The target is a bacterial Phage-Barnase-EndoU-ColicinE5/D-RelE like nuclease 3 domain-containing protein.

Target sequence: MRGLEAALEETLRHPTLVIESRADALVRLNYRFHTQTRVGDKWLRVAVKYALEDTFVVTAYLTERPKIGRQVWPIK

Starting antibody Fv, with heavy (HC) and light (LC) chains each numbered sequentially: VH: EVKLEESGGGLVQPGGSMKLSCAASGFTFSSYMMNWVRQSPEKGLEWVAEIRSKKGRGAIYYAESVKERFTILRDDSKSSVYLQMNSLRAEDTGIYYCSRLNDDPYPDNSFGMDVWGAGTTVTVSS VL: DIQMTQSPTSLSASVGETVTITCRTSENIDGDLTWYQQKQGKSPQVLVYNAKNLEDGVPSRFSGSGSGTQYSLKINSLQPEDFGTYYCQHTWDYPYTFGGGTKLEIK

The two are predicted to dock like this:
């Protein structure tokens, strides 16, 4: 629980890469690489929905690499 | 019943034009990204074009082999997707399917092209 | 472009046998792989999505496995309705690409 919450906060504060979801442009996929997780070195993907009146985390997931898509951050 | 139905195929000369239509029913068409995929004995299954839903900004993508010759369009009010094909070549011959791509931003996984039409045949020949 | 290499290209098997079809990818697609079945004269139908998940209505004798660049479709106890052509596909990046297909024939 604590390790996941800290990793989530770090990924949201300091993402290395932010990708727009192809299914929903109001969803951003925030990525940061984490070393020495219990399953090895992995990317954490934190999906955030930016609805008109609310912004919230939907899911967090460990991946082998970021999915390609429209890059929101870094710019270009 | 979830259904896609292509129409508009036929025989056309090289350099000619043709427009394919795909009518959808039984699902909320405006919520899905739509694709054209073609099939020939020489190349097998080949993705042609995608048009995303309004939630996906209506973004459009093409295979390099058809870029600048084909135009994909959608009309959500008619639950339809179209493929305008110009400057047709012999290698464009095949069965053309429309398909819906079912994608989930949570956890950002594809469910695949889970609905396909029966296809419409395009033959480009002298 | 991501290359999808299926093997074998064709396969003859008897009803009741177990077969495995493989799909290798030229780069890591992180499990974003779909298996389709196409019967003669019909359009493709999803069997397995996200490498491992059975589509609703697909018999449990089908299973998908793999990760990274190596994926497999296994069919236990073949039935007469399982004969046809099988394709793998990714939607990881543009262009989406399909494997060359595996034709499964009755022996």
């Amino acid at each position: 629980m604590r390790g996941l919450e800290a990793a989530l906060e770090e990924t949201l504060r300091h993402p290395t890469l932010v990708i727009e979801s192809r299914a929903d442009a109001l969803v951003r996929l925030n990525y940061r690489f984490h070393t020495q997780t219990r399953v090895g070195d992995k990317w954490l993907r934190v999906a955030v929905k930016y609805a008109l009146e609310d912004t919230f985390v939907v899911t967090a997931y460990l991946t082998e690499r970021p999915k390609i898509g429209r890059q929101v951050w870094p710019i270009k | 019943e979830v259904k896609l139905e292509e129409s508009g195929g036929g025989l056309v000369q090289p350099g000619g034009s043709m427009k394919l239509s795909c009518a959808a029913s039984g699902f909320t068409f405006s919520s899905y990204m739509m694709n054209w995929v073609r099939q020939s004995p020489e190349k097998g299954l080949e993705w042609v074009a995608e048009i995303r839903s309004k939630k996906g900004r209506g973004a459009i993508y093409y295979a390099e082999s058809v870029k600048e010759r084909f135009t994909i369009l959608r009309d959500d009010s008619k639950s339809s997707v179209y493929l305008q094909m110009n400057s047709l070549r012999a290698e464009d011959t095949g069965i053309y399917y429309c398909s819906r791509l079912n994608d989930d931003p949570y956890p950002d996984n594809s469910f695949g092209m889970d609905v396909w039409g029966a296809g419409t045949t395009v033959t480009v020949s002298s | 472009d991501i290359q999808m290499t299926q093997s074998p290209t064709s396969l003859s098997a008897s009803v009741g046998e177990t077969v495995t079809i493989t799909c290798r990818t030229s780069e890591n697609i992180d499990g974003d792989l779909t298996w389709y079945q196409q019967k003669q004269g019909k359009s493709p139908q999803v069997l397995v999505y996200n490498a491992k998940n059975l589509e609703d209505g697909v018999p449990s004798r089908f299973s998908g496995s793999g990760s990274g660049t190596q994926y497999s479709l296994k069919i236990n106890s073949l039935q007469p309705e399982d004969f046809g052509t099988y394709y793998c596909q990714h939607t990881w990046d543009y262009p989406y690409t399909f494997g060359g297909g595996t034709k499964l024939e009755i022996k």

All structures and binding outcomes here are computed predictions, not assay measurements.

Problem: Say whether HC K55R hurts or helps predicted binding, with the starting design as the reference.

Solution: Neither. In CDR-H2, arginine rests against target Asp24 as lysine does and keeps the backbone hydrogen bond to target Ala25. Both side chains are long and positive, which may make them interchangeable here. The reference stays.

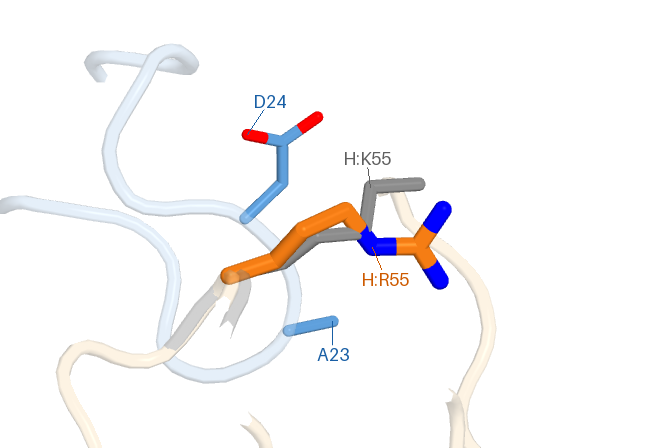
HC K55R near target Ala23 and Asp24, with the old side chain gray, the new one orange and target residues blue. Each close-up shows one of several predicted models, with close polar atoms joined by dashes; the description keeps to bonds found in a majority of the models.

Problem: Can you tell whether HC K55Q, LC D30N and LC Y96H together damage the interface?

Solution: Yes, predicted binding suffers, and the variant is dropped. In the reference, HC Lys55 meets target Asp24, LC Asp30 in CDR-L1 hydrogen-bonds to the backbone of target Glu64, and LC Tyr96 in CDR-L3 hydrogen-bonds to target Arg22. The shorter histidine might miss that arginine, but the variant cannot be placed reliably and no substitution is isolated.

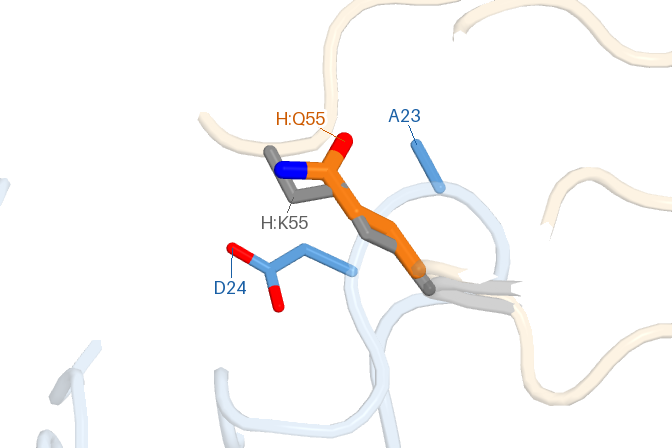
HC K55Q beside target Ala23 and Asp24.

Problem: Consider HC S53G with HC P107A. Do they raise, lower or preserve predicted binding?

Solution: They preserve it. HC Ser53 in CDR-H2 only grazes target Ala23, so glycine gives up little. In CDR-H3, HC Ala107 loses proline's backbone hydrogen bond to target Arg45, while HC Pro105 gains one to target Ser21, perhaps compensating. The reference is unchanged.

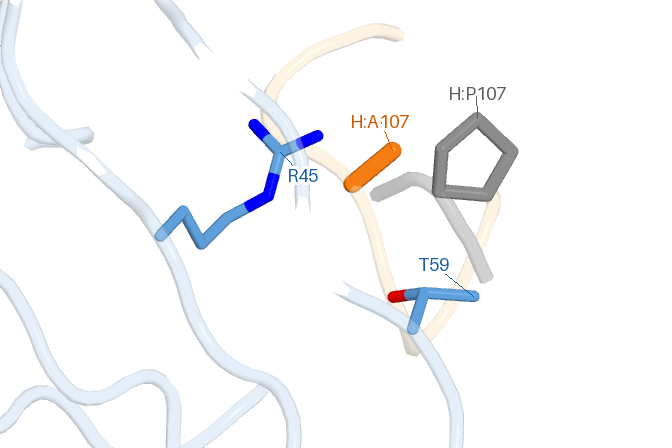
HC P107A with target Arg45 and Thr59.

Problem: Say whether HC S53N hurts or helps predicted binding.

Solution: Neither. The longer asparagine settles against target Ala23 and hydrogen-bonds to its backbone, which serine does not. Other contacts shift both ways, including the loss of a hydrogen bond from LC Thr91 to target Arg22, so gains and losses may cancel. The substitution is not kept.

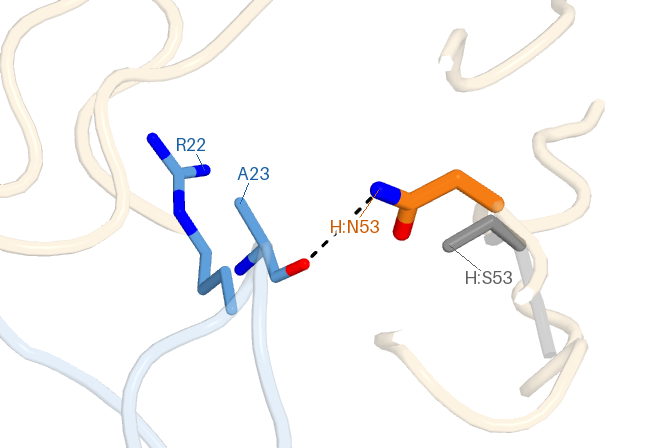
HC S53N next to target Arg22 and Ala23.

Problem: Do HC K55G and HC D108I together damage the interface?

Solution: No, predicted binding holds. HC Gly55 loses contact with target Asp24 but retains the bond to target Ala25, which needs only backbone atoms. In CDR-H3, HC Ile108 trades aspartate's salt bridge with target Arg45 for packing against target Thr59 and Tyr61. Neither original charge appears essential, but the reference stays.

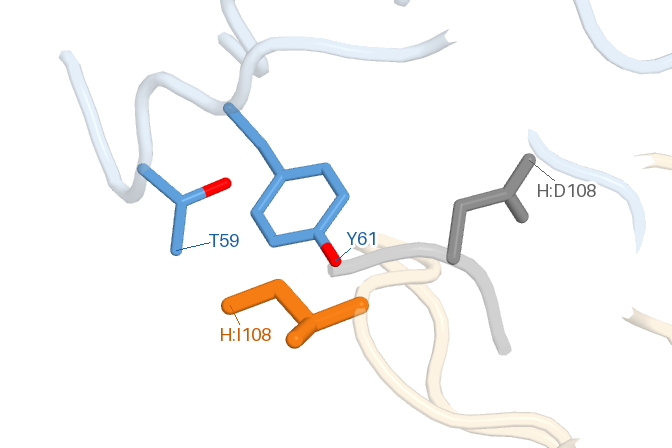
HC D108I near target Thr59 and Tyr61, with the old binder laid onto the new pose.

Problem: Consider HC R57K. Does it raise, lower or preserve predicted binding?

Solution: It lowers it. HC Arg57 in CDR-H2 lies against target Ala25 and forms a salt bridge with target Glu20, close to the like-charged target Arg70. Lysine keeps the charge, yet the model finds no dependable pose. Arginine's reach or broad, flat tip may matter, though the contacts do not settle this. Arginine stays.

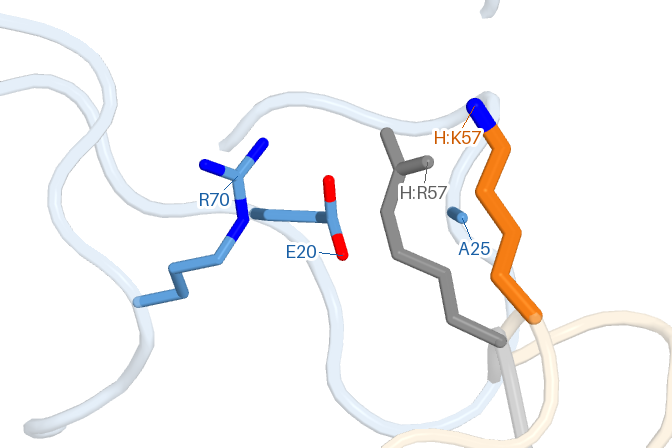
HC R57K among target Glu20, Ala25 and Arg70.

Problem: Say whether combining HC K55I, HC Y106R and LC D32V hurts or helps predicted binding.

Solution: It hurts greatly, and the variant is discarded with its pose unresolved. The substitutions remove the lysine beside target Asp24, replace a CDR-H3 ring lying on target Val27 and Val58 with a charged group, and eliminate the acid in CDR-L1 that pairs with target Lys67. Charge against valines and a lost salt bridge are both plausible costs, but they cannot be separated.

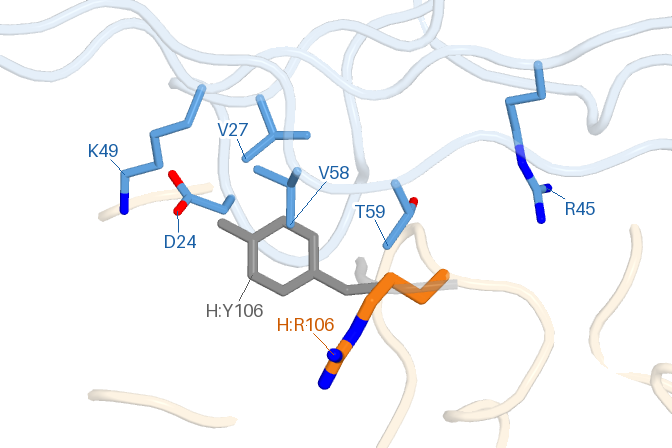
HC Y106R, with the variant laid onto the earlier design's pose, amid target Asp24, Val27, Arg45, Lys49, Val58 and Thr59.

Problem: Can you tell whether HC D103E damages the interface?

Solution: No, it is predicted to benefit binding. Aspartate at this CDR-H3 position forms a salt bridge with target Arg22. Glutamate keeps that bridge and adds one to target Lys67, probably because its extra carbon brings both positive groups within reach. This variant becomes the reference.

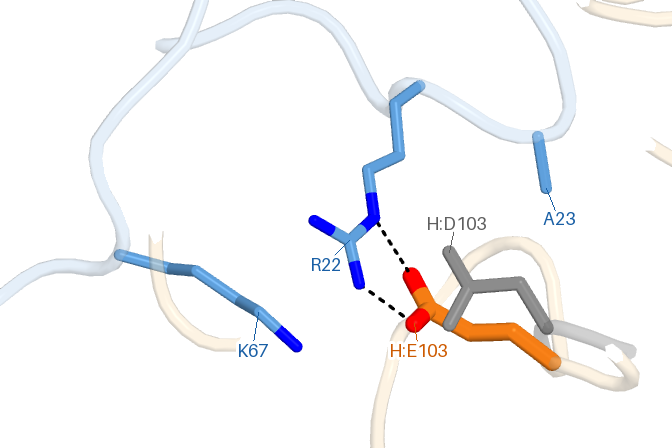
HC D103E with target Arg22, Ala23 and Lys67.

Problem: Consider HC Y106Q, LC N28W and LC D30H together. Do they raise, lower or preserve predicted binding?

Solution: They lower it sharply, and none is kept. In the reference, HC Tyr106 covers target Val58, LC Asn28 hydrogen-bonds to target Glu64 and Arg65, and LC Asp30 sits against that same glutamate. Glutamine offers less nonpolar surface, and two new rings could crowd CDR-L1. Without a trustworthy pose, these remain guesses about a joint effect.

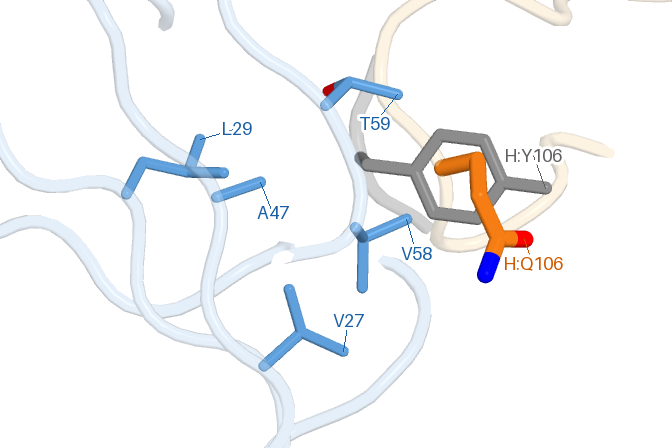
HC Y106Q near target Val27, Leu29, Ala47, Val58 and Thr59.

Problem: Say whether HC M33F with HC K55R hurts or helps predicted binding.

Solution: The pair helps, and both are carried forward. HC Phe33 in CDR-H1 meets target Arg22 and Ala23 as methionine does, and HC Arg55 repeats lysine's contacts. LC Trp92 also gains a backbone hydrogen bond to target Arg22. A rigid ring may fit this spot more snugly. The earlier neutral result for HC K55R points toward phenylalanine, although that comparison uses a different reference.

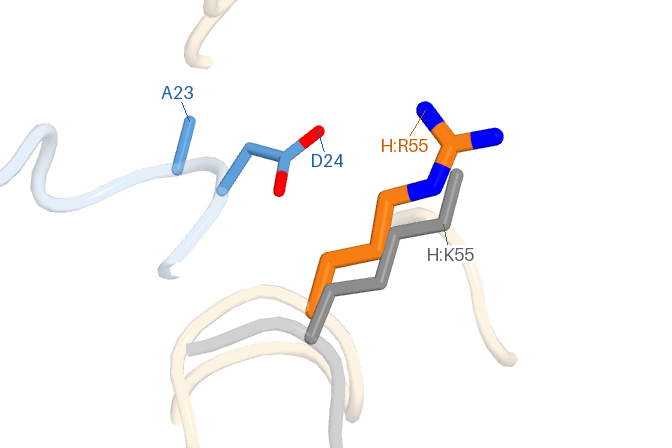
HC K55R alongside target Ala23 and Asp24.

Problem: Does HC F33Y damage the interface?

Solution: Yes, predicted binding suffers badly, and the model cannot position the variant with confidence. Tyrosine adds only a hydroxyl to the ring lying against target Arg22 and Ala23. Since methionine and phenylalanine are both accommodated, the site may lack room or a partner for a polar tip. Phenylalanine stays.

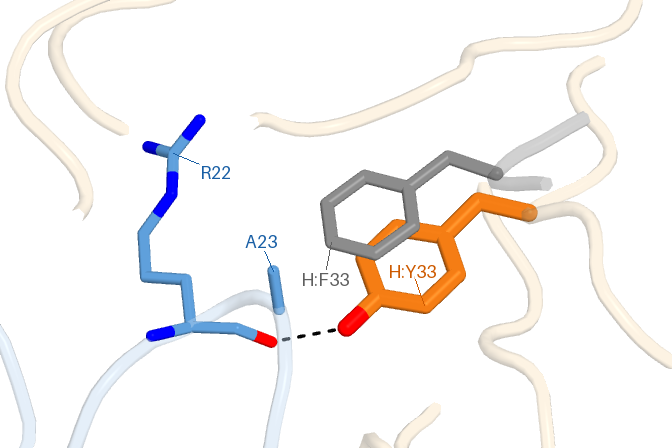
HC F33Y beside target Arg22 and Ala23.

Problem: Consider HC F33K with HC P105T. Do they raise, lower or preserve predicted binding?

Solution: They lower it greatly, and the pose moves. HC Lys33 makes no lasting target contact, while HC Thr105 leaves proline's place at target Ala23 and Asp24 for target Arg45 and Tyr61. CDR-H2 loses contacts too, despite new salt bridges from LC Asp30. Repulsion from target Arg22 or a looser CDR-H3 could be responsible. The reference stands.

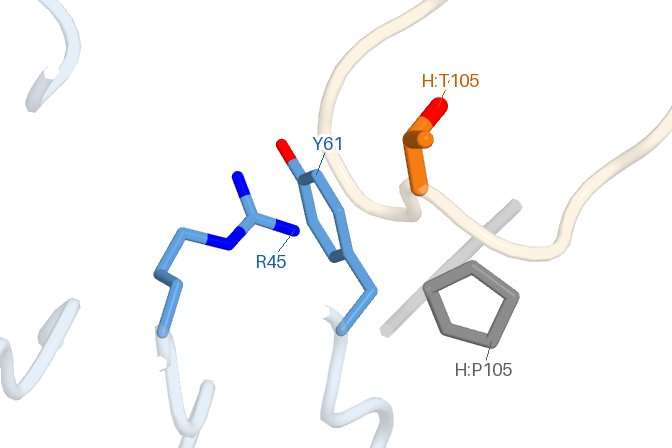
HC P105T near target Arg45 and Tyr61, with the old binder laid onto the new pose.

Problem: Say whether HC Y106I hurts or helps predicted binding.

Solution: It hurts. Isoleucine still touches target Val27 and Val58, and it contacts target Thr59 without the backbone hydrogen bond that tyrosine makes there. Being nonpolar seems insufficient: a broad ring may cover these strands better and hold the loop in a more suitable shape. Tyrosine is retained.

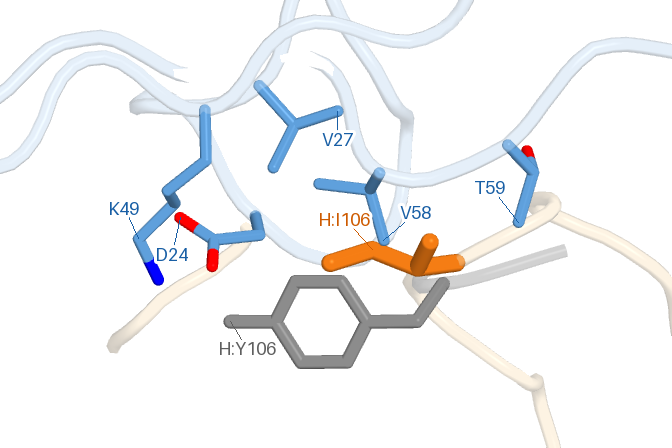
HC Y106I with target Asp24, Val27, Lys49, Val58 and Thr59.

Problem: Can you tell whether HC F111Y damages the interface?

Solution: No, predicted binding benefits, and this variant becomes the reference. Neither ring at this CDR-H3 position makes steady contact with the target, so the contacts do not explain the gain. The hydroxyl might support the loop from within the antibody.

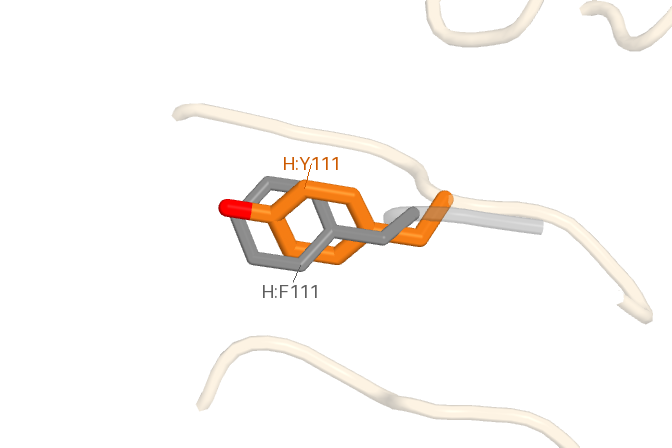
HC F111Y, with no target residue close enough to be drawn.

Problem: Consider HC D104L, HC P107G and LC E27A together. Do they raise, lower or preserve predicted binding?

Solution: They preserve it. HC position 104 only skims the target with either side chain. HC Gly107 keeps the backbone hydrogen bond to target Arg45 but loses proline's packing, and LC Ala27 gives up a salt bridge with target Arg65. New hydrogen bonds, including one from HC Asn109 to target Lys67, may offset these losses. The reference stays.

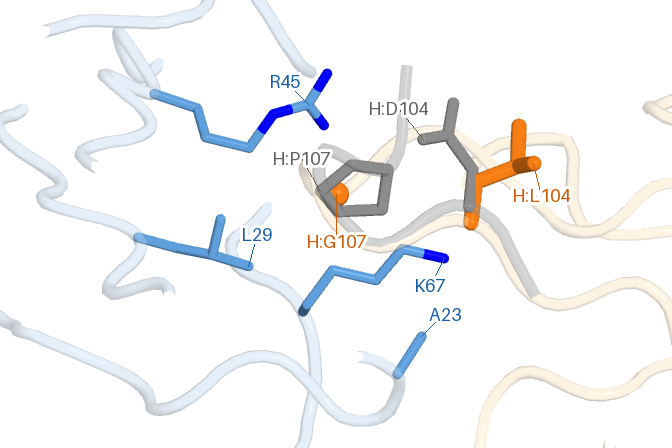
HC P107G and HC D104L with target Ala23, Leu29, Arg45 and Lys67.

Problem: Say whether combining HC S31E, HC S53N and HC D108N hurts or helps predicted binding.

Solution: It helps, and all three are kept. HC position 31 stays clear of the target, while HC Asn53 again bonds to the backbone of target Ala23. HC Asn108 replaces the salt bridge to target Arg45 with hydrogen bonds to both that arginine and target Thr59, as an amide can donate and accept. The gain comes even though HC Arg57 loses its bridge to target Glu20. No single substitution can be credited, and HC S53N alone is neutral in the starting design.

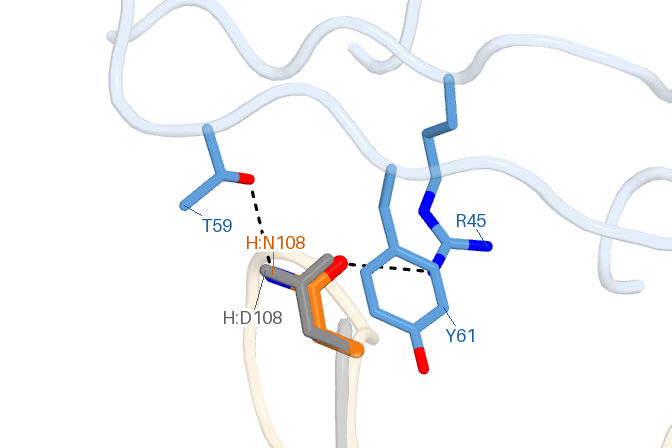
HC D108N among target Arg45, Thr59 and Tyr61.

That variant is the best overall and is predicted to bind far better than the start, with a confidently modelled interface. It carries HC S31E, M33F, S53N, K55R, D103E, D108N and F111Y, and an unchanged LC.

Final sequence: VH: EVKLEESGGGLVQPGGSMKLSCAASGFTFSEYFMNWVRQSPEKGLEWVAEIRNKRGRGAIYYAESVKERFTILRDDSKSSVYLQMNSLRAEDTGIYYCSRLNEDPYPNNSYGMDVWGAGTTVTVSS VL: DIQMTQSPTSLSASVGETVTITCRTSENIDGDLTWYQQKQGKSPQVLVYNAKNLEDGVPSRFSGSGSGTQYSLKINSLQPEDFGTYYCQHTWDYPYTFGGGTKLEIK

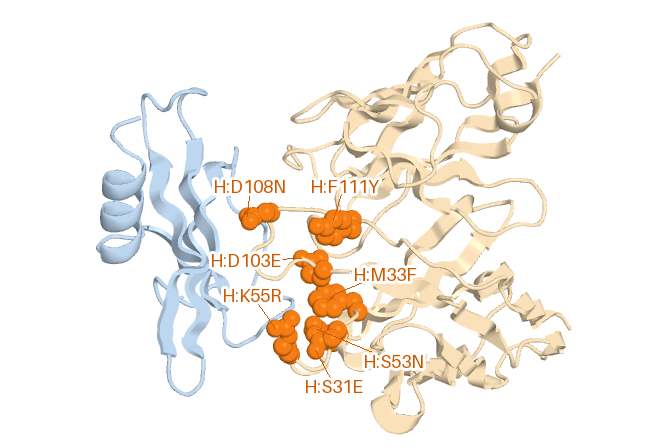
The final complex, with the target pale blue, the binder pale orange and side chains that differ from the start as orange spheres.

The predictions favor a binder that surrounds the target loop from Ser21 to Ala25. This means a nonpolar side chain, apparently best phenylalanine, at HC 33 against target Arg22 and Ala23, and a glutamate at HC 103 that lies against them and reaches target Lys67. Arginine is preferred to lysine at HC 57, whereas HC 55 can keep its backbone bond to target Ala25 with several side chains.

On the target's strands, they favor tyrosine at HC 106 over Val27 and Val58, with HC Asn108 bonding to Arg45 and Thr59, though that position tolerates other chemistry. HC Tyr111 helps without direct contact. LC Asn28, Asp30, Asp32 and Trp92 hold the target loop from Glu64 to Ile68 in the model, but none is tested alone.

The predictions argue against tyrosine at HC 33, lysine at HC 57 and isoleucine at HC 106. Combinations that charge HC 33 while removing HC Pro105, or that replace HC Tyr106 with a polar side chain while altering CDR-L1, are also best avoided.